Side-chain replacements in a minibinder against fluoroacetyl-CoA thioesterase

The target was fluoroacetyl-CoA thioesterase from Bacillota: MDFNNIVPGITFEREYIVEETDTAAVFGNDNVPVFASPRLLSWIEGTAIGAVKPFLPEGWETVGTSFEFKHMAATPVGMKVRIVVELTEVNGKLLTFQIKGYDEVDKICEGTHGRAIIDLQKFMSRVSSKAKG

The starting design was an 87-residue minibinder: GRVVNPGFDPSAKPKSPLDYLKQYLVEWLKNAKLGKGEPLPLDENSPEYKEFLRRLAAAKTRAEARRVFQEYYQLLVAELARRRAAQ

This is the structural model for those sequences.
Amino acid sequence: MDFNNIVPGITFEREYIVEETDTAAVFGNDNVPVFASPRLLSWIEGTAIGAVKPFLPEGWETVGTSFEFKHMAATPVGMKVRIVVELTEVNGKLLTFQIKGYDEVDKICEGTHGRAIIDLQKFMSRVSSKAKG
Amino acid sequence: GRVVNPGFDPSAKPKSPLDYLKQYLVEWLKNAKLGKGEPLPLDENSPEYKEFLRRLAAAKTRAEARRVFQEYYQLLVAELARRRAAQ
């Protein structure tokens, strides 16, 4: 399989608005009503998925393999968050992204995120065989 | 949190997974950069962009929509290369 358009230098970004359901209070930190790290992680992943999605044929996806990032500032409900990813390395089917995130006041995160390009049918066949024992 | 990007109309809801993909491909062209942070040379007033939108609207499958996107994307990449060679 040849993914010629998935090359280092691709940068992609998305904006989100922090909502009540995105706070640490929803993730079990009941009295902490600010943007939660698990939700930030999910937005980082979604932005990286989106960065290369146009170039993947039907039946192919990416799956996350690693996260290394710092969440360094709190963001209140109602504020915009901008997630920026840059594809910095392609090694066969392994992709490395540099990530940065900003709210309206601060840089709130930075780090790296790894993804693997997978054939969904083959990937799910392997996963399903684990369920059989 | 929902996605809020320039050029995205948050009041428009896609009718189907195909409509979602079409909206996403247009959003991608507006929010992606190549190489040293250069945006794609997208000109919304060009006949090429209008033809892209027409063909995208007519696509009946996700595979067709991606093919239409890929052809237009290659035109933009070629234009970017032409501009770099002229510098």

The site on the target combined a strand, G9 to I17, with the end of a helix bearing K53, P54 and F55 and the loop after it. All structures and binding changes were computed rather than measured, reflecting how a prediction model rated each variant's interface.

1. After Y24V and N31Q in helix 1, the binder was predicted to hold the target more tightly than the starting design did. Valine kept the tyrosine's contact with target K53 but gave up G50 and P54, while glutamine lay against target F12 as asparagine had. Binder L21 now reached target K53, and binder N5 reached target E13 and R14. The binder may have settled more comfortably, though neither replacement could be credited alone. Both were kept.

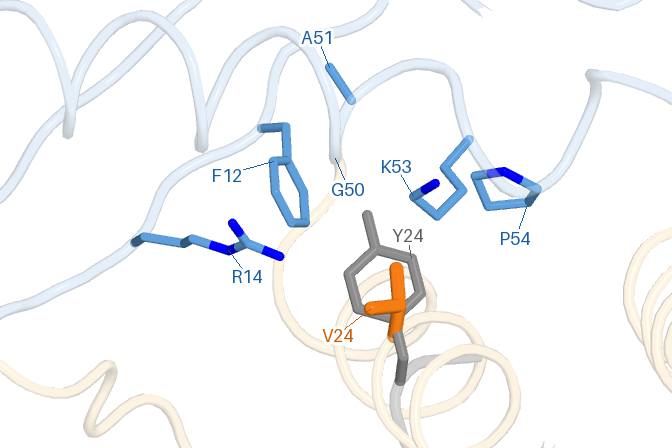
Y24V is shown near target F12, K53 and P54, with the old side chain gray, the new one orange and target residues blue. Each close-up shows one of several predicted models, with close polar atoms joined by dashes; a bond that most other predictions lack is treated as absent in the text.

2. As a result of G35R, predicted affinity was neither gained nor lost. This loop position only grazed target G9 with either residue, so the added charge apparently found no partner. Glycine stayed.

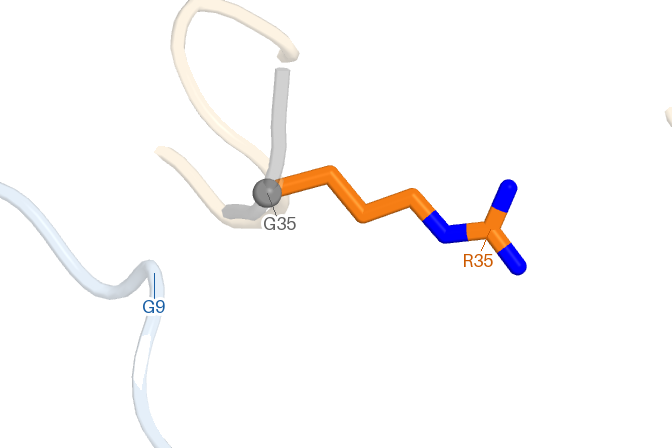
G35R is shown beside target G9.

3. When L21M and V24K were applied, modelled binding went down. Both helix 1 residues had rested against target K53, and neither successor made steady contact. Nonpolar side chains can cover a lysine's hydrocarbon stem, whereas a second lysine may repel its charged tip. The pair was dropped.

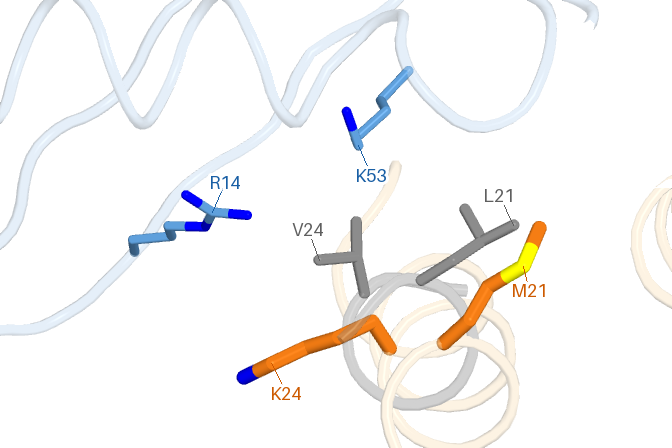
V24K and L21M are shown with target R14 and K53.

4. The predicted grip of the W28L and K33L variant loosened sharply. In helix 1, W28 had nestled among target F12, A51, P54 and F55 and hydrogen-bonded to the A51 backbone, while loop residue K33 paired backbones with target T11. The variant could not be placed reliably and was discarded. Losing the broad indole ring was a plausible cause, though not an isolated one.

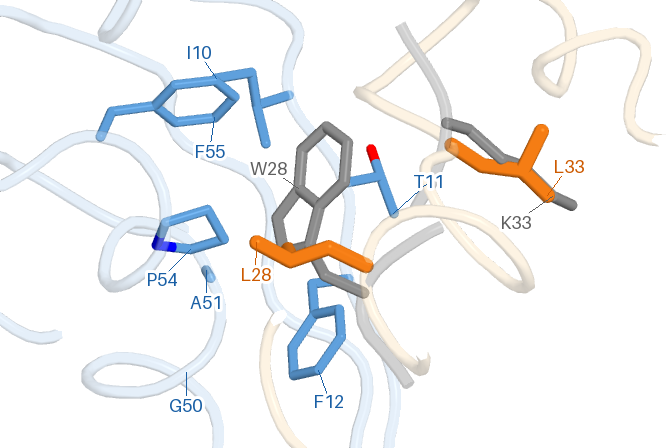
W28L and K33L are laid onto the earlier design's pose, near target T11, F12, P54 and F55.

5. Where R66I was made, computed affinity slipped a long way. The arginine in helix 3 had lain against target P57 and formed a salt bridge with target E58, and without it no dependable pose emerged. Isoleucine probably lacked the reach and polarity that this target loop suited. R66 stayed.

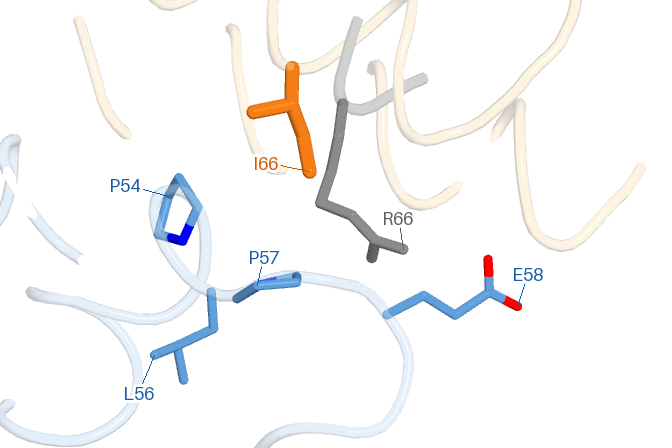
R66I is shown with target P54, L56, P57 and E58.

6. The binder bearing R2K and V3W was expected to stick about as well as the best design so far. In the opening loop, tryptophan met the same target residues as valine, R14 and Y16, so its bulk seemed to add little. K2 gained a backbone hydrogen bond with target I17, while binder G1 lost one to target E19. Neither replacement was kept.

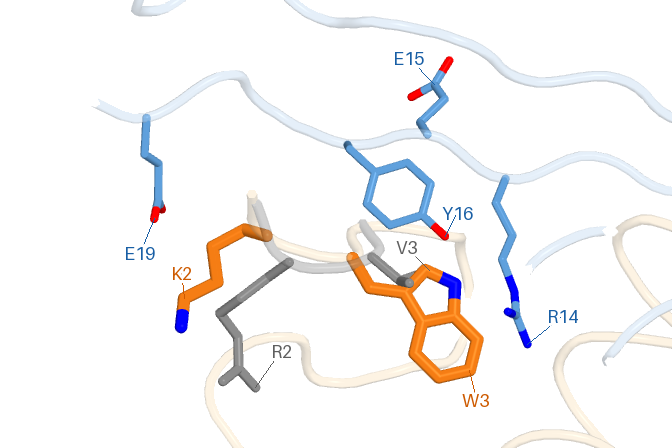
V3W and R2K are shown with target R14, E15, Y16 and E19.

7. After Q31F and L34N, the modelled binder held on about as tightly as the best design so far. Phenylalanine preserved the contact with target F12 and added a backbone hydrogen bond with target E13. Asparagine, like leucine, only skimmed target G9 and I10. The pair was set aside.

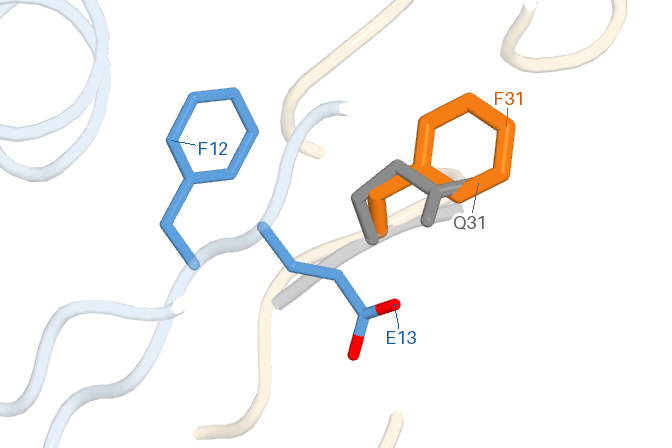
Q31F is shown with target F12 and E13.

8. As a result of G1R and E27V, predicted affinity was lost. The backbone of binder G1 had hydrogen-bonded to target E19 and D22, which arginine merely brushed. In helix 1, E27 had touched target F12 and formed a salt bridge with target R14, and valine did neither. Either loss could have explained the decline, and both replacements were dropped.

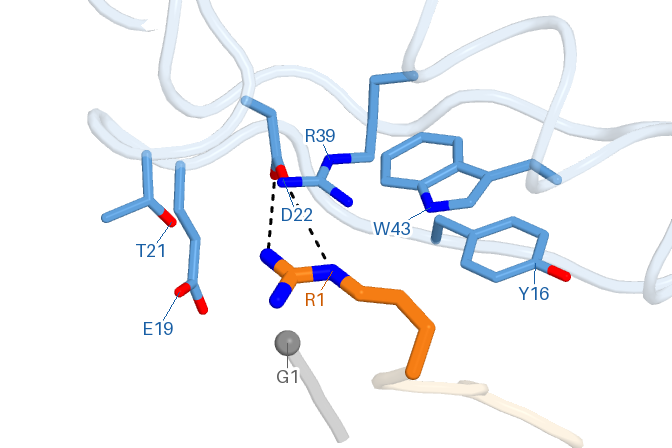
G1R is shown near target E19, T21 and D22, with the old binder laid onto the new pose.

9. When N5W was applied to the binder, computed binding stayed flat. The loop asparagine had touched target R14 and hydrogen-bonded to the target backbone at E13 and E15, while tryptophan made no lasting contact. Those interactions were apparently dispensable. Asparagine stayed.

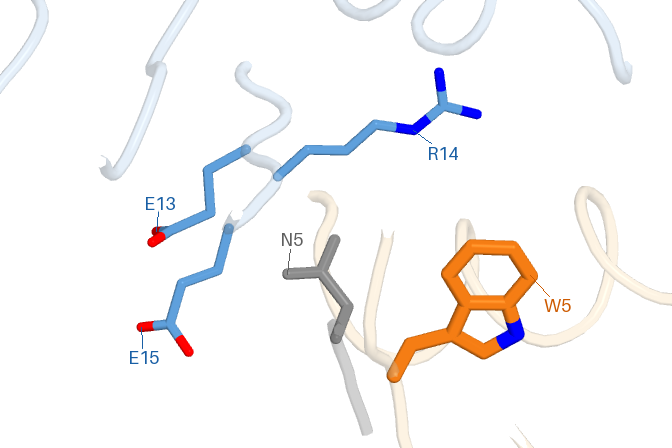
Binder N5W is shown with target E13, R14 and E15.

10. The modelled grip of the L34F variant loosened greatly. Leucine had made only glancing contact with target G9 and I10, yet the variant had no trustworthy placement. The contacts did not explain so large an effect, although a rigid ring might have crowded the loop. L34 stayed.

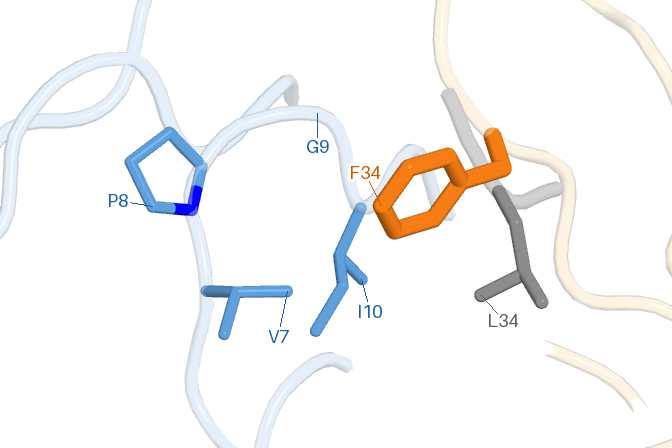
L34F is shown with target V7, P8, G9 and I10.

11. Where L25M was made, predicted affinity climbed. Both side chains rested on target P54, but flexible methionine may have let helix 1 fit the proline better, since binder V24 now reached it too. Binder R2 gained a backbone hydrogen bond with target I17. The improvement came despite several lost contacts, including the salt bridge from binder R66 to target E58. M25 was carried forward.

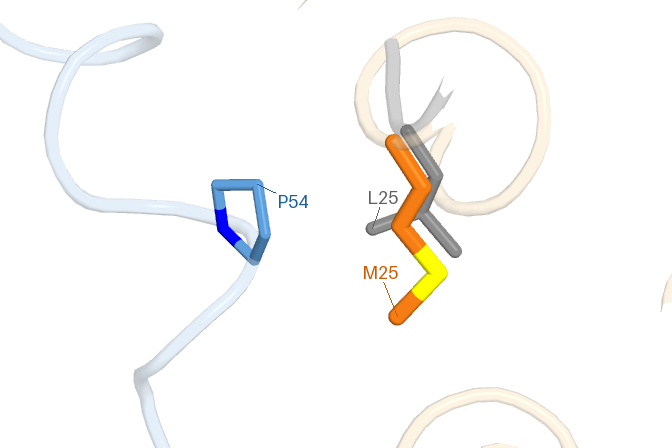
L25M is shown beside target P54.

12. The binder bearing N5Q and K33E was predicted to stick worse than the best design so far. Glutamine lost the hydrogen bonds to target E13 and E15, while glutamate kept the backbone pairing with target T11. Because N5W had shed the same bonds harmlessly, the charge reversal was the likelier cause, though it was not tested alone. Neither was kept.

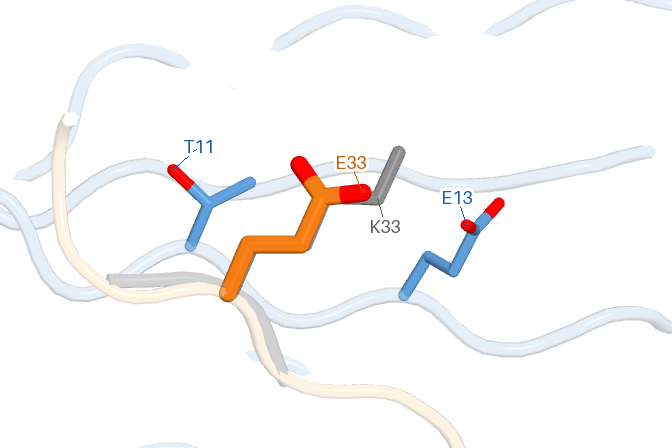
K33E is shown with target T11 and E13.

13. After A32V, the binder was expected to hold on more loosely than the best design so far. This loop alanine lightly touched target T11 and F12, and valine added only a graze of target I10. The contacts offered no clear explanation, but there may have been little room beside the strand. Alanine stayed.

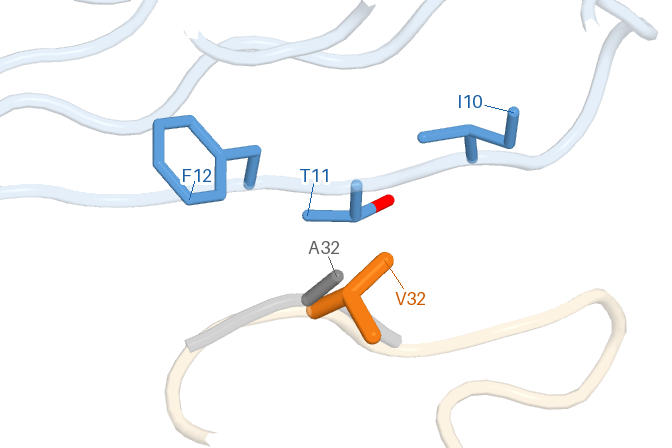
A32V is shown with target I10, T11 and F12.

14. As a result of W28Q and K33H, much predicted affinity was lost. Glutamine retained the hydrogen bond to target A51 and still touched target F12, P54 and F55, suggesting that these contacts could not stand in for a large aromatic surface. However, histidine also lost the backbone pairing with target T11, so the blame could not be assigned. Both were dropped.

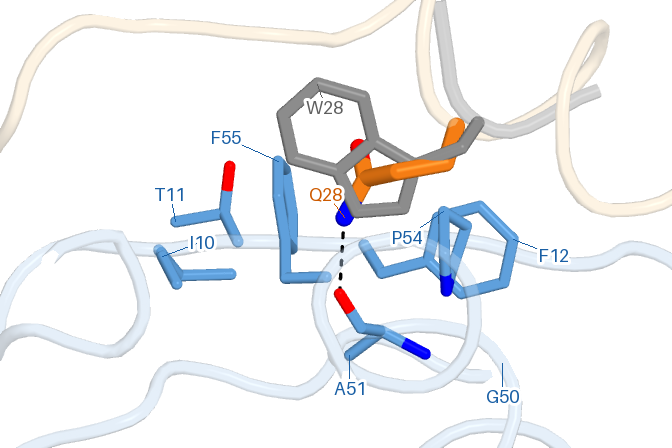
W28Q is shown with target F12, A51, P54 and F55.

15. The computed grip of the Q70I and Q74Y variant tightened. Both helix 3 glutamines had only brushed target N5. Isoleucine did likewise, but the longer tyrosine hydrogen-bonded to it. Binder R62 also gained hydrogen bonds to the target backbone at L56 and W60, perhaps because the helix shifted. The two replacements were kept together.

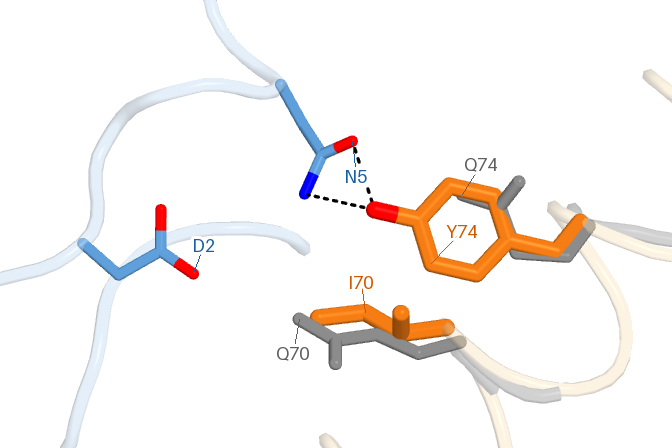
Q70I and Q74Y are shown with target D2 and N5.

16. Where Q31I and A32N were made, predicted affinity fell steeply. Isoleucine touched target E13 as well as F12, and asparagine added a hydrogen bond to the target T11 backbone. Yet binder K33 and G35 lost their backbone-to-backbone bonds with target T11 and G9, although K33 bonded to T11 in another way. The new contacts probably came at the cost of the loop's alignment, and the pair was discarded.

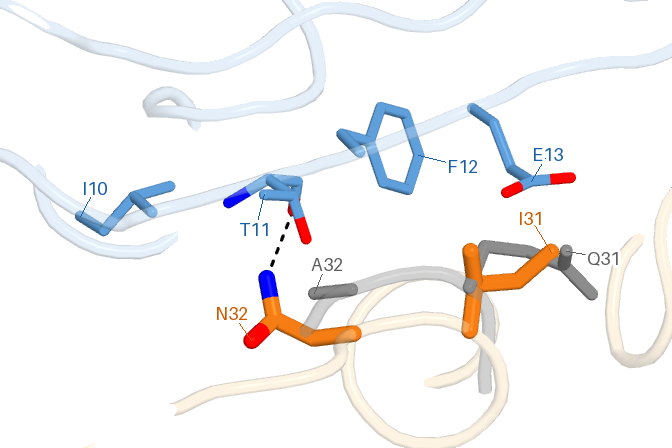
Q31I and A32N are shown with target I10, T11, F12 and E13.

The best design overall was variant 15, which carried Y24V, L25M, N31Q, Q70I and Q74Y and was predicted to bind far better than the start: GRVVNPGFDPSAKPKSPLDYLKQVMVEWLKQAKLGKGEPLPLDENSPEYKEFLRRLAAAKTRAEARRVFIEYYYLLVAELARRRAAQ

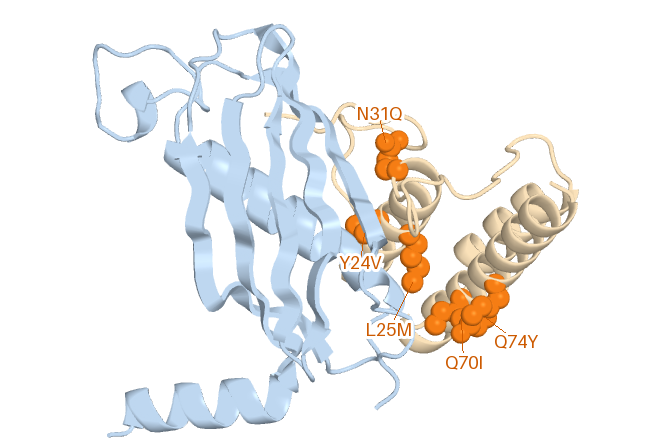
The final complex is shown with the target pale blue, the binder pale orange and side chains that differ from the start as orange spheres.

The predictions favored a nonpolar centre over target F12, P54 and F55, built from tryptophan at binder position 28, methionine at 25 and the aromatic rings of F69 and Y73. Beside it they favored aliphatic residues at binder positions 21 and 24, near target K53 and P54. Polar contacts surrounded this centre in the best design: binder E27 paired with target R14, binder R62 and R66 hydrogen-bonded to the target backbone, and binder Y74 reached target N5.

Along the target strand, the predictions favored preserving the backbone pairing of binder positions 2, 4, 33 and 35, with a small residue at 32, while the side chains at 2, 3, 5 and 35 tolerated some change. The single replacements to avoid were valine at 32, phenylalanine at 34 and isoleucine at 66. Paired replacements argued, less directly, against removing binder W28 or E27, or placing a positive charge at 24 or a negative one at 33.